Target, glycine cleavage system H protein: MKFTEEHEWLRAEDDVIVVGITEHATTQLGDIVFVELPEVGTTVVKDEEIVVIESVKAASDIMAPIDGEIVEVNTALTDNPGLANDDAIGDGWFFKIKPSDPSQMDGLMDEAAYNKLIS

Starting nanobody: QVQLQESGGGLVQAGGSLRLSCAVSGSTSDVKITDWYRQAPGKQRELVASLTILGRTNYADSVKGRFTITRDNAKNTVYLQMNSLKPEDTAVYYCHAISNRGLLLDTQEEYWGQGTQVTVSS

Co-folded model of the target and the binder:
């Protein structure tokens, strides 16, 4: 599992990358009440704002962690945004990317590096 | 950077209507919340209406059912439609925006317009 400085987690599944936000991020955000997911088929570039999250405290973004194409989104978050809080690293995933350049994964943090970032 | 420019204030008789406009320019894609505040003489500035990027609204109890906040994305303009105006609505009205980039709020910035006077006569 890989991580970003924007508090995303990335898990490889076959030729796609599953992306969500960390438990640390959901604790800092508080209860998530609305999520706007990207359209499937959208091409994104790293650091592009692609998801809007509204919590009771604020509105914020999930950034594209790598370049690629959005191939799936978690529509359960549309009906139950709190799933992102309740199961952040499991069923609370946000989207799947097919990487245009898989080597971008090599520049990401492992869990130990991420735990140092947030300590 | 975000710039806010209000317009539409003025003098109106009680029971009348006004529409305030807030033109939003600059880094508008980072704007997540746009609000209207007001400040009457001798009072603290108070939230009147709030609009999030996803369209959620919130209103002060004193204006519910009379005021409506809306956004025209093509014009980057937020409106406050004020109906059934009362002398108690007399204040300087300020447009306010909160910008943020990224997931956590480390980059959050606030921006204020110059204000527009609304005066409601009896």
């Amino acid at each position: 599992m890989k991580f970003t400085e924007e508090h995303e987690w990335l898990r490889a599944e076959d030729d796609v990358i599953v992306v969500g936000i960390t438990e640390h991020a959901t604790t800092q955000l508080g209860d998530i009440v609305f999520v706007e997911l990207p359209e499937v088929g959208t091409t994104v570039v790293k650091d592009e704002e692609i998801v809007v999250i509204e919590s009771v405290k604020a509105a914020s973004d999930i950034m594209a962690p790598i370049d690629g194409e959005i191939v799936e989104v978690n529509t359960a978050l549309t009906d139950n945004p709190g799933l992102a809080n309740d199961d952040a690293i499991g069923d609370g995933w946000f989207f799947k990317i097919k990487p245009s350049d898989p080597s971008q994964m090599d520049g990401l943090m492992d869990e130990a590096a991420y735990n140092k970032l947030i300590s | 950077q975000v710039q806010l420019q209000e317009s539409g204030g003025g003098l109106v008789q009680a029971g009348g209507s006004l529409r305030l406009s807030c033109a939003v320019s600059g880094s508008t894609s980072d704007v997540k919340i746009t609000d209207w505040y007001r400040q009457a003489p001798g009072k603290q500035r108070e939230l009147v209406a709030s609009l999030t990027i996803l369209g959620r609204t919130n209103y002060a109890d004193s204006v519910k059912g009379r005021f409506t906040i809306t956004r025209d994305n093509a014009k980057n303009t937020v409106y406050l439609q004020m109906n059934s105006l009362k002398p108690e609505d007399t204040a300087v009205y300020y447009c306010h925006a909160i910008s943020n980039r990224g997931l956590l709020l480390d980059t959050q910035e606030e921006y204020w317009g110059q204000g527009t006077q609304v005066t409601v006569s009896s």

Numbering runs sequentially along each chain, without an antibody scheme. The structures and binding changes described here are computational predictions, not observations.

The site combines acidic side chains with hydrophobic patches. The binder's CDR3 lies against the target strand from A58 to M63, where binder G102 and L103 make backbone hydrogen bonds, while L103 and L104 reach the target helix at L29. CDR2 covers target F34 and E54. Binder K32, R56 and R101 form salt bridges with target D61, E54 and E49, respectively.

## Step 1: S29Y/K32R/L54I

In CDR1, S29 only grazes target E49, while K32 rests on target A59 and pairs with D61. In CDR2, L54 contacts target F34, E36, V52 and E54. The variant comes out far behind the start in the prediction, with no reliable placement on the target. A bulkier cation or a β-branched side chain may fit poorly, but the effects cannot be separated.

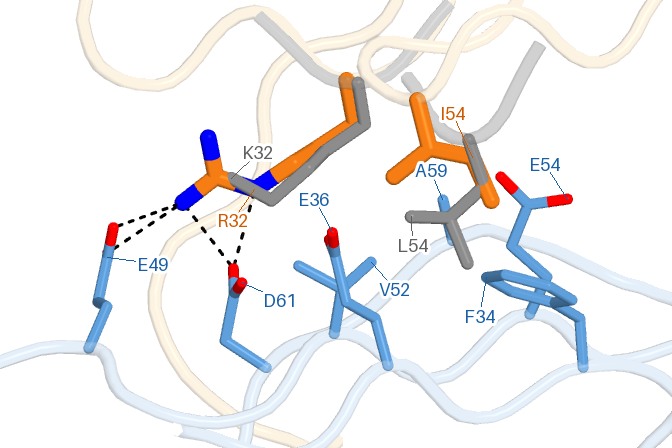
Binder L54I and K32R, old side chains gray and new ones orange, with target residues including F34, E54 and D61 in blue. Each close-up shows one of several predicted models, with close polar atoms joined by dashes; a bond that most other predictions lack is treated as absent in the text.

## Step 2: L54K/R56K/L103F

Binder L54 and R56 both lean on target F34, and R56 pairs with target E54. In CDR3, L103 sits against target I21 and L29. Predicted binding is greatly reduced, and no dependable complex emerges. Extra positive charge is apparently not enough on this acidic surface, and phenylalanine may be too large for the leucine's space.

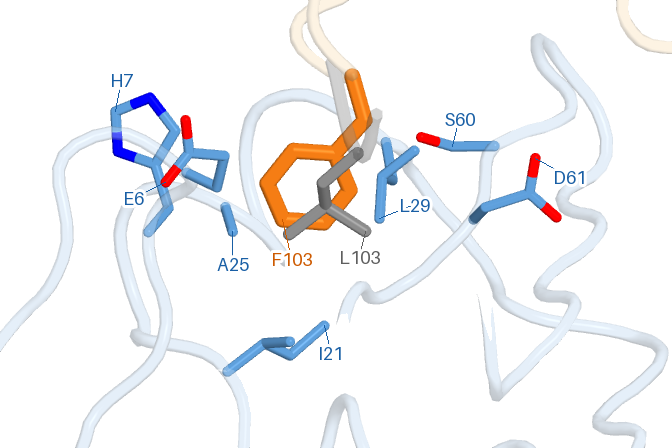
Binder L103F with target I21, L29, S60 and D61.

## Step 3: L104I

Binder L104 touches target H7, Q28 and L29. Its replacement is expected to reduce affinity. Isoleucine keeps H7 and Q28 but loses L29. Neighbouring binder L103 gains contact with target H7 and D61, yet also loses L29 and its hydrogen bond to E6. Branching close to the backbone probably shifts the loop away from the helix.

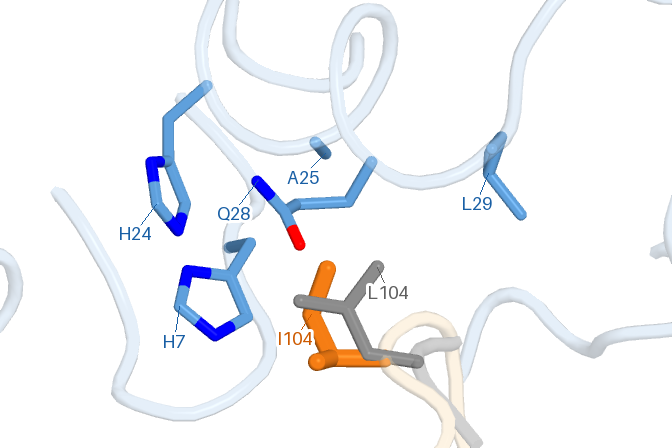
Binder L104I with target H7, Q28 and L29.

## Step 4: L54H/R56F/G102K

Binder L54 and R56 cover target F34 and E54, and G102 bonds backbone to backbone with target D61. This combination falls far behind in the prediction, and its position on the target is uncertain. Phenylalanine cannot preserve the arginine's salt bridge, and lysine may crowd the close approach that glycine allows.

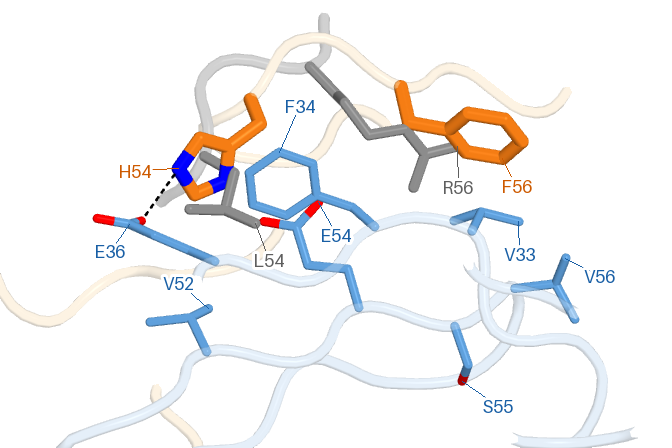
Binder L54H and R56F with target F34, V52 and E54.

## Step 5: K32I

Binder K32 lies on target A59 and offers its charge to D61. This single replacement is expected to reduce affinity sharply. No credible complex remains to inspect, but the likely cause is that isoleucine, short and uncharged, cannot partner the D61 carboxylate.

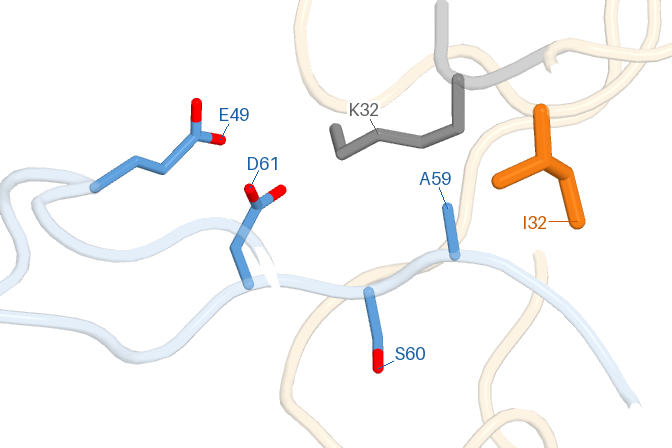
Binder K32I with target A59, S60 and D61.

## Step 6: K32R/L54V/N100W

Binder K32 pairs with target D61, L54 covers the patch around target F34, and N100 in CDR3 merely skims target A59 to D61. Predicted binding is much reduced, without a well-defined complex. As in step 1, arginine at 32 comes with a β-branched residue at 54, so either could be responsible, as could the bulky tryptophan.

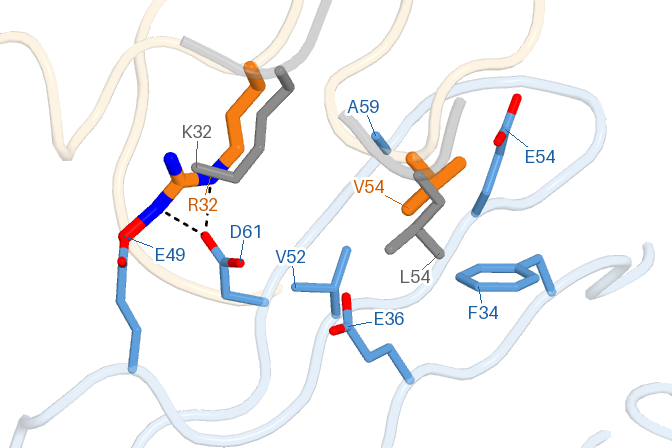
Binder L54V and K32R with target F34, E54, A59 and D61.

## Step 7: D30T/G55Y/G102L

Binder D30 sits near the like charge of target E49, G55 brushes target E54, and G102 bonds to the backbone of target D61. The prediction puts the variant far behind and cannot place it reliably. Any relief of charge repulsion is probably outweighed by putting large side chains on two glycine positions.

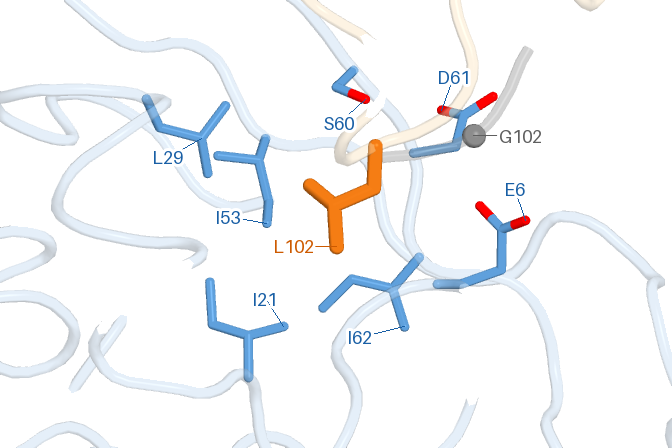
Binder G102L with target S60, D61 and I62.

## Step 8: L103E

Binder L103 nestles against target I21 and L29, while its backbone bonds to E6, S60 and D61. With glutamate here, predicted binding is greatly reduced. No trustworthy arrangement is found, presumably because a carboxylate is costly to bury in a hydrophobic patch bordered by acids.

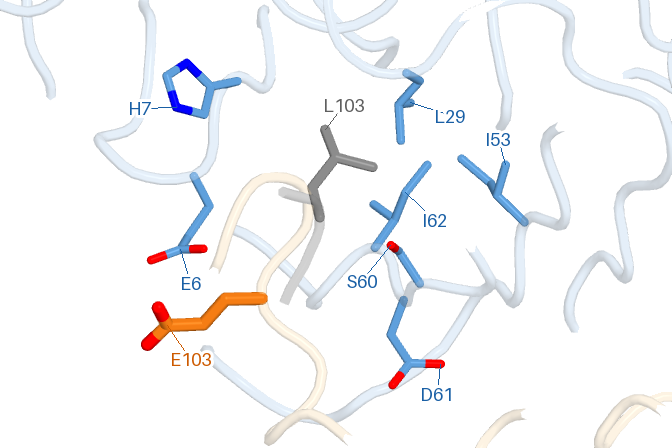
Binder L103E with target E6, L29 and D61.

## Step 9: S29L

Binder S29 lies at the rim, scarcely reaching target E49. Predicted binding is essentially unchanged, and the starting design remains the running best. Leucine makes the same marginal contact, which suggests that this position contributes little.

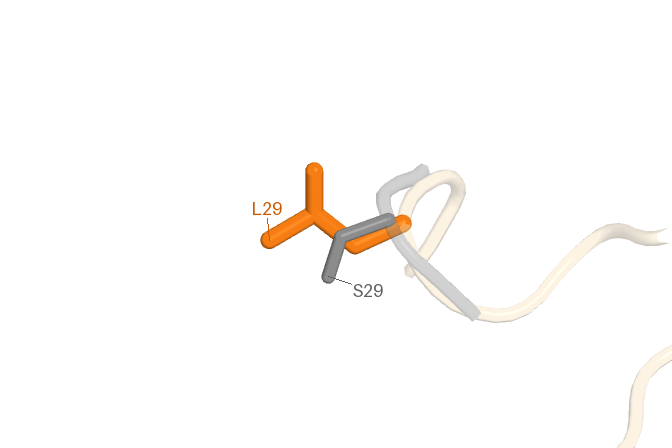
Binder S29L, with no target residue near enough to be drawn.

## Step 10: L54N/N100Q/L104E

Binder L54 spans target F34, E36, V52 and E54, N100 hardly meets the target strand, and L104 contacts target H7, Q28 and L29. The variant comes out ahead in the prediction, and all three replacements enter the running best.

Binder N54 keeps target F34 and E54, Q100 reaches target S60, and E104 trades the leucine's packing for a hydrogen bond to target H7. Binder K32 also settles against target S60 and D61, and G102 gains a backbone bond to S60 as L103 loses its bonds to S60 and D61. Better seating along this strand may explain the gain, though no one replacement can be credited.

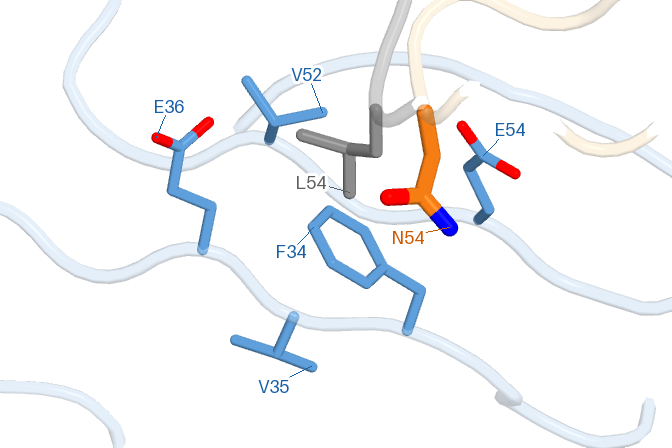
Binder L54N with target F34, E36, V52 and E54.

## Step 11: S29A/R56W/R101Q

Binder S29 is peripheral, whereas R56 now rests on target V33 and pairs with E54. Binder R101 pairs with target E49, lies on M63 and bonds to the D47 backbone. These replacements are expected to reduce affinity severely, and they leave no convincing complex. Removing two salt bridges at once is the likeliest reason.

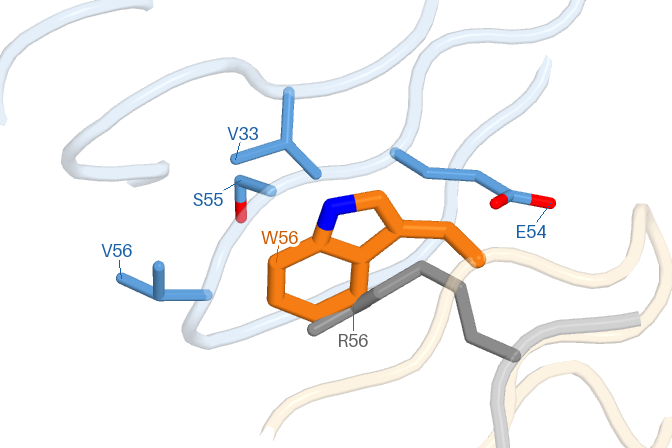
Binder R56W with target V33, E54, S55 and V56.

## Step 12: I33V/N54D/R101K

Binder I33 touches target A59, N54 meets target F34 and E54, and R101 engages target D47, E49 and M63. The variant lands far behind in the prediction, with no secure placement. Conservative as the replacements look, aspartate brings a negative charge beside target E54, and lysine may not reproduce arginine's several contacts.

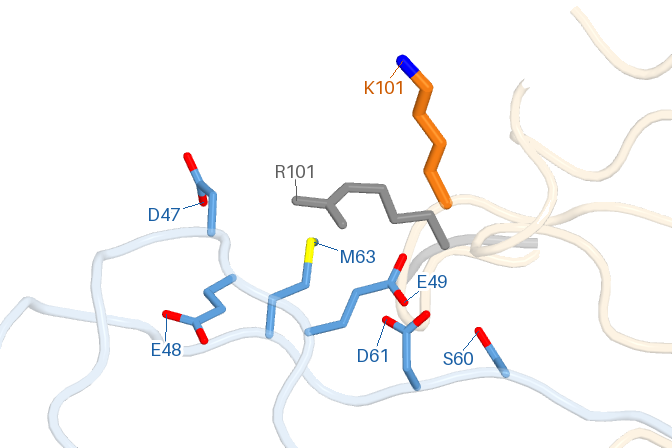
Binder R101K, overlaid on the earlier design's pose, with target D47, E49 and M63.

## Step 13: N54L/Q100G/E104L

Binder N54 contacts target F34 and E54, Q100 rests on target S60, and E104 bonds to target H7. Predicted binding is strongly reduced relative to the running best. The restored leucines recover their hydrophobic contacts, but G100 gives up target S60, and binder G102 loses its bonds to S60 and D61 as L103 regains them. Glycine may loosen the loop, though its effect is not isolated.

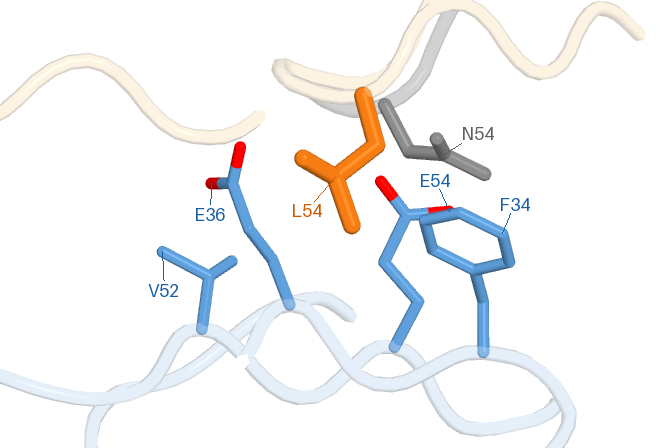
Binder N54L with target F34, E36, V52 and E54.

## Step 14: N54S

Binder N54 lies against target F34 and E54, bonding to the latter through its backbone. The replacement is expected to enhance affinity and joins the running best. Serine keeps F34 and the backbone bond, and adds a side-chain hydrogen bond to target E54. Its short reach probably sets the hydroxyl at a good distance from the carboxylate.

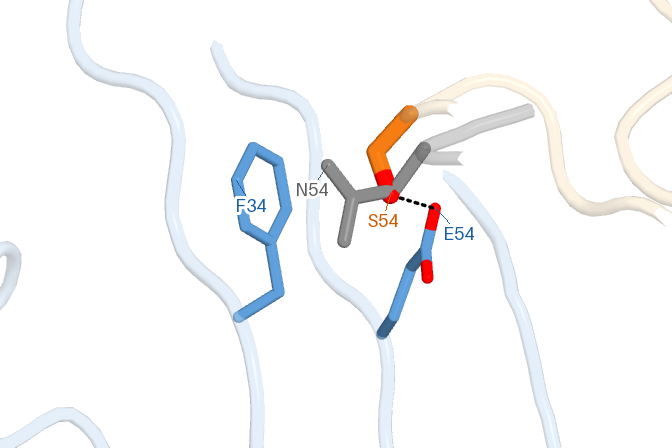
Binder N54S with target F34 and E54.

## Step 15: Q100N

Binder Q100 sits against target S60. Returning to asparagine comes out behind in the prediction, so glutamine stays. N100 keeps S60 and even adds a bond to the backbone of target A59, so its own contacts do not explain the loss. A small shift elsewhere may, since binder D30 approaches the like charge of target D61 and binder L105 leaves target Q28.

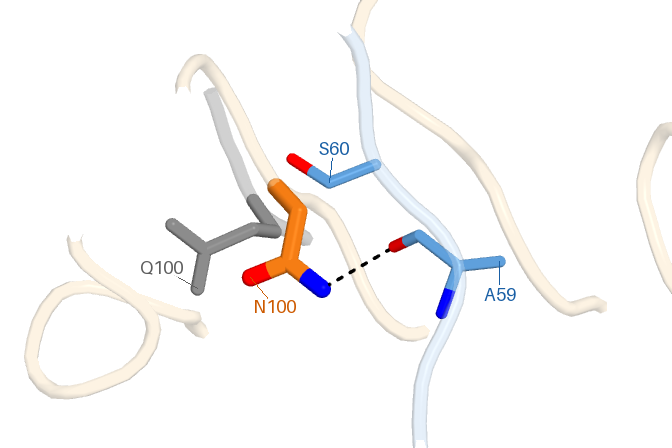
Binder Q100N with target A59 and S60.

## The resulting design

The best design carries L54S/N100Q/L104E. It comes out far ahead of the start in the prediction, with moderate confidence in the modelled interface.

Final sequence: QVQLQESGGGLVQAGGSLRLSCAVSGSTSDVKITDWYRQAPGKQRELVASLTISGRTNYADSVKGRFTITRDNAKNTVYLQMNSLKPEDTAVYYCHAISQRGLELDTQEEYWGQGTQVTVSS

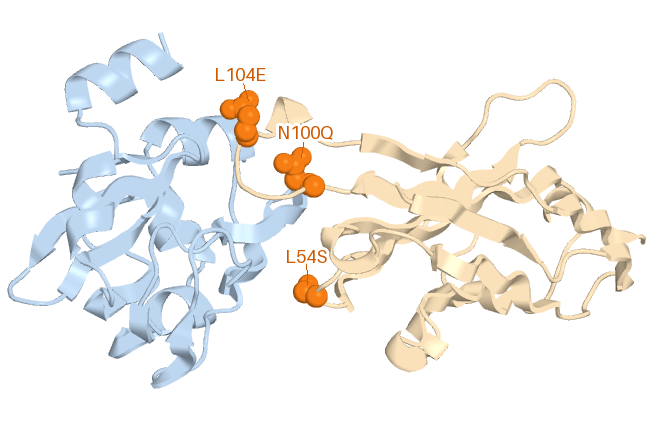
The whole final complex, target pale blue and binder pale orange, with the side chains of L54S/N100Q/L104E as orange spheres.

## What this target wants

The predictions favor a binder that meets target D61, E54 and E49 with K32, R56 and R101. Only K32 is tested alone, so the case for the arginines rests on their contacts and on combined replacements. In CDR3 they favor G102 against the target strand, a hydrophobic L103 on target I21 and L29, and glutamine over asparagine at 100. Glutamate at 104 can bond to target H7, though its benefit is not isolated. At binder position 54, a small hydrogen-bond donor facing target E54 is preferred.

They argue against removing the basic anchors, putting an acid at 103 or using isoleucine at 104, and less directly against bulk at 102. Broader hydrophobic contact at 54 and 104 does not by itself ensure better predicted binding.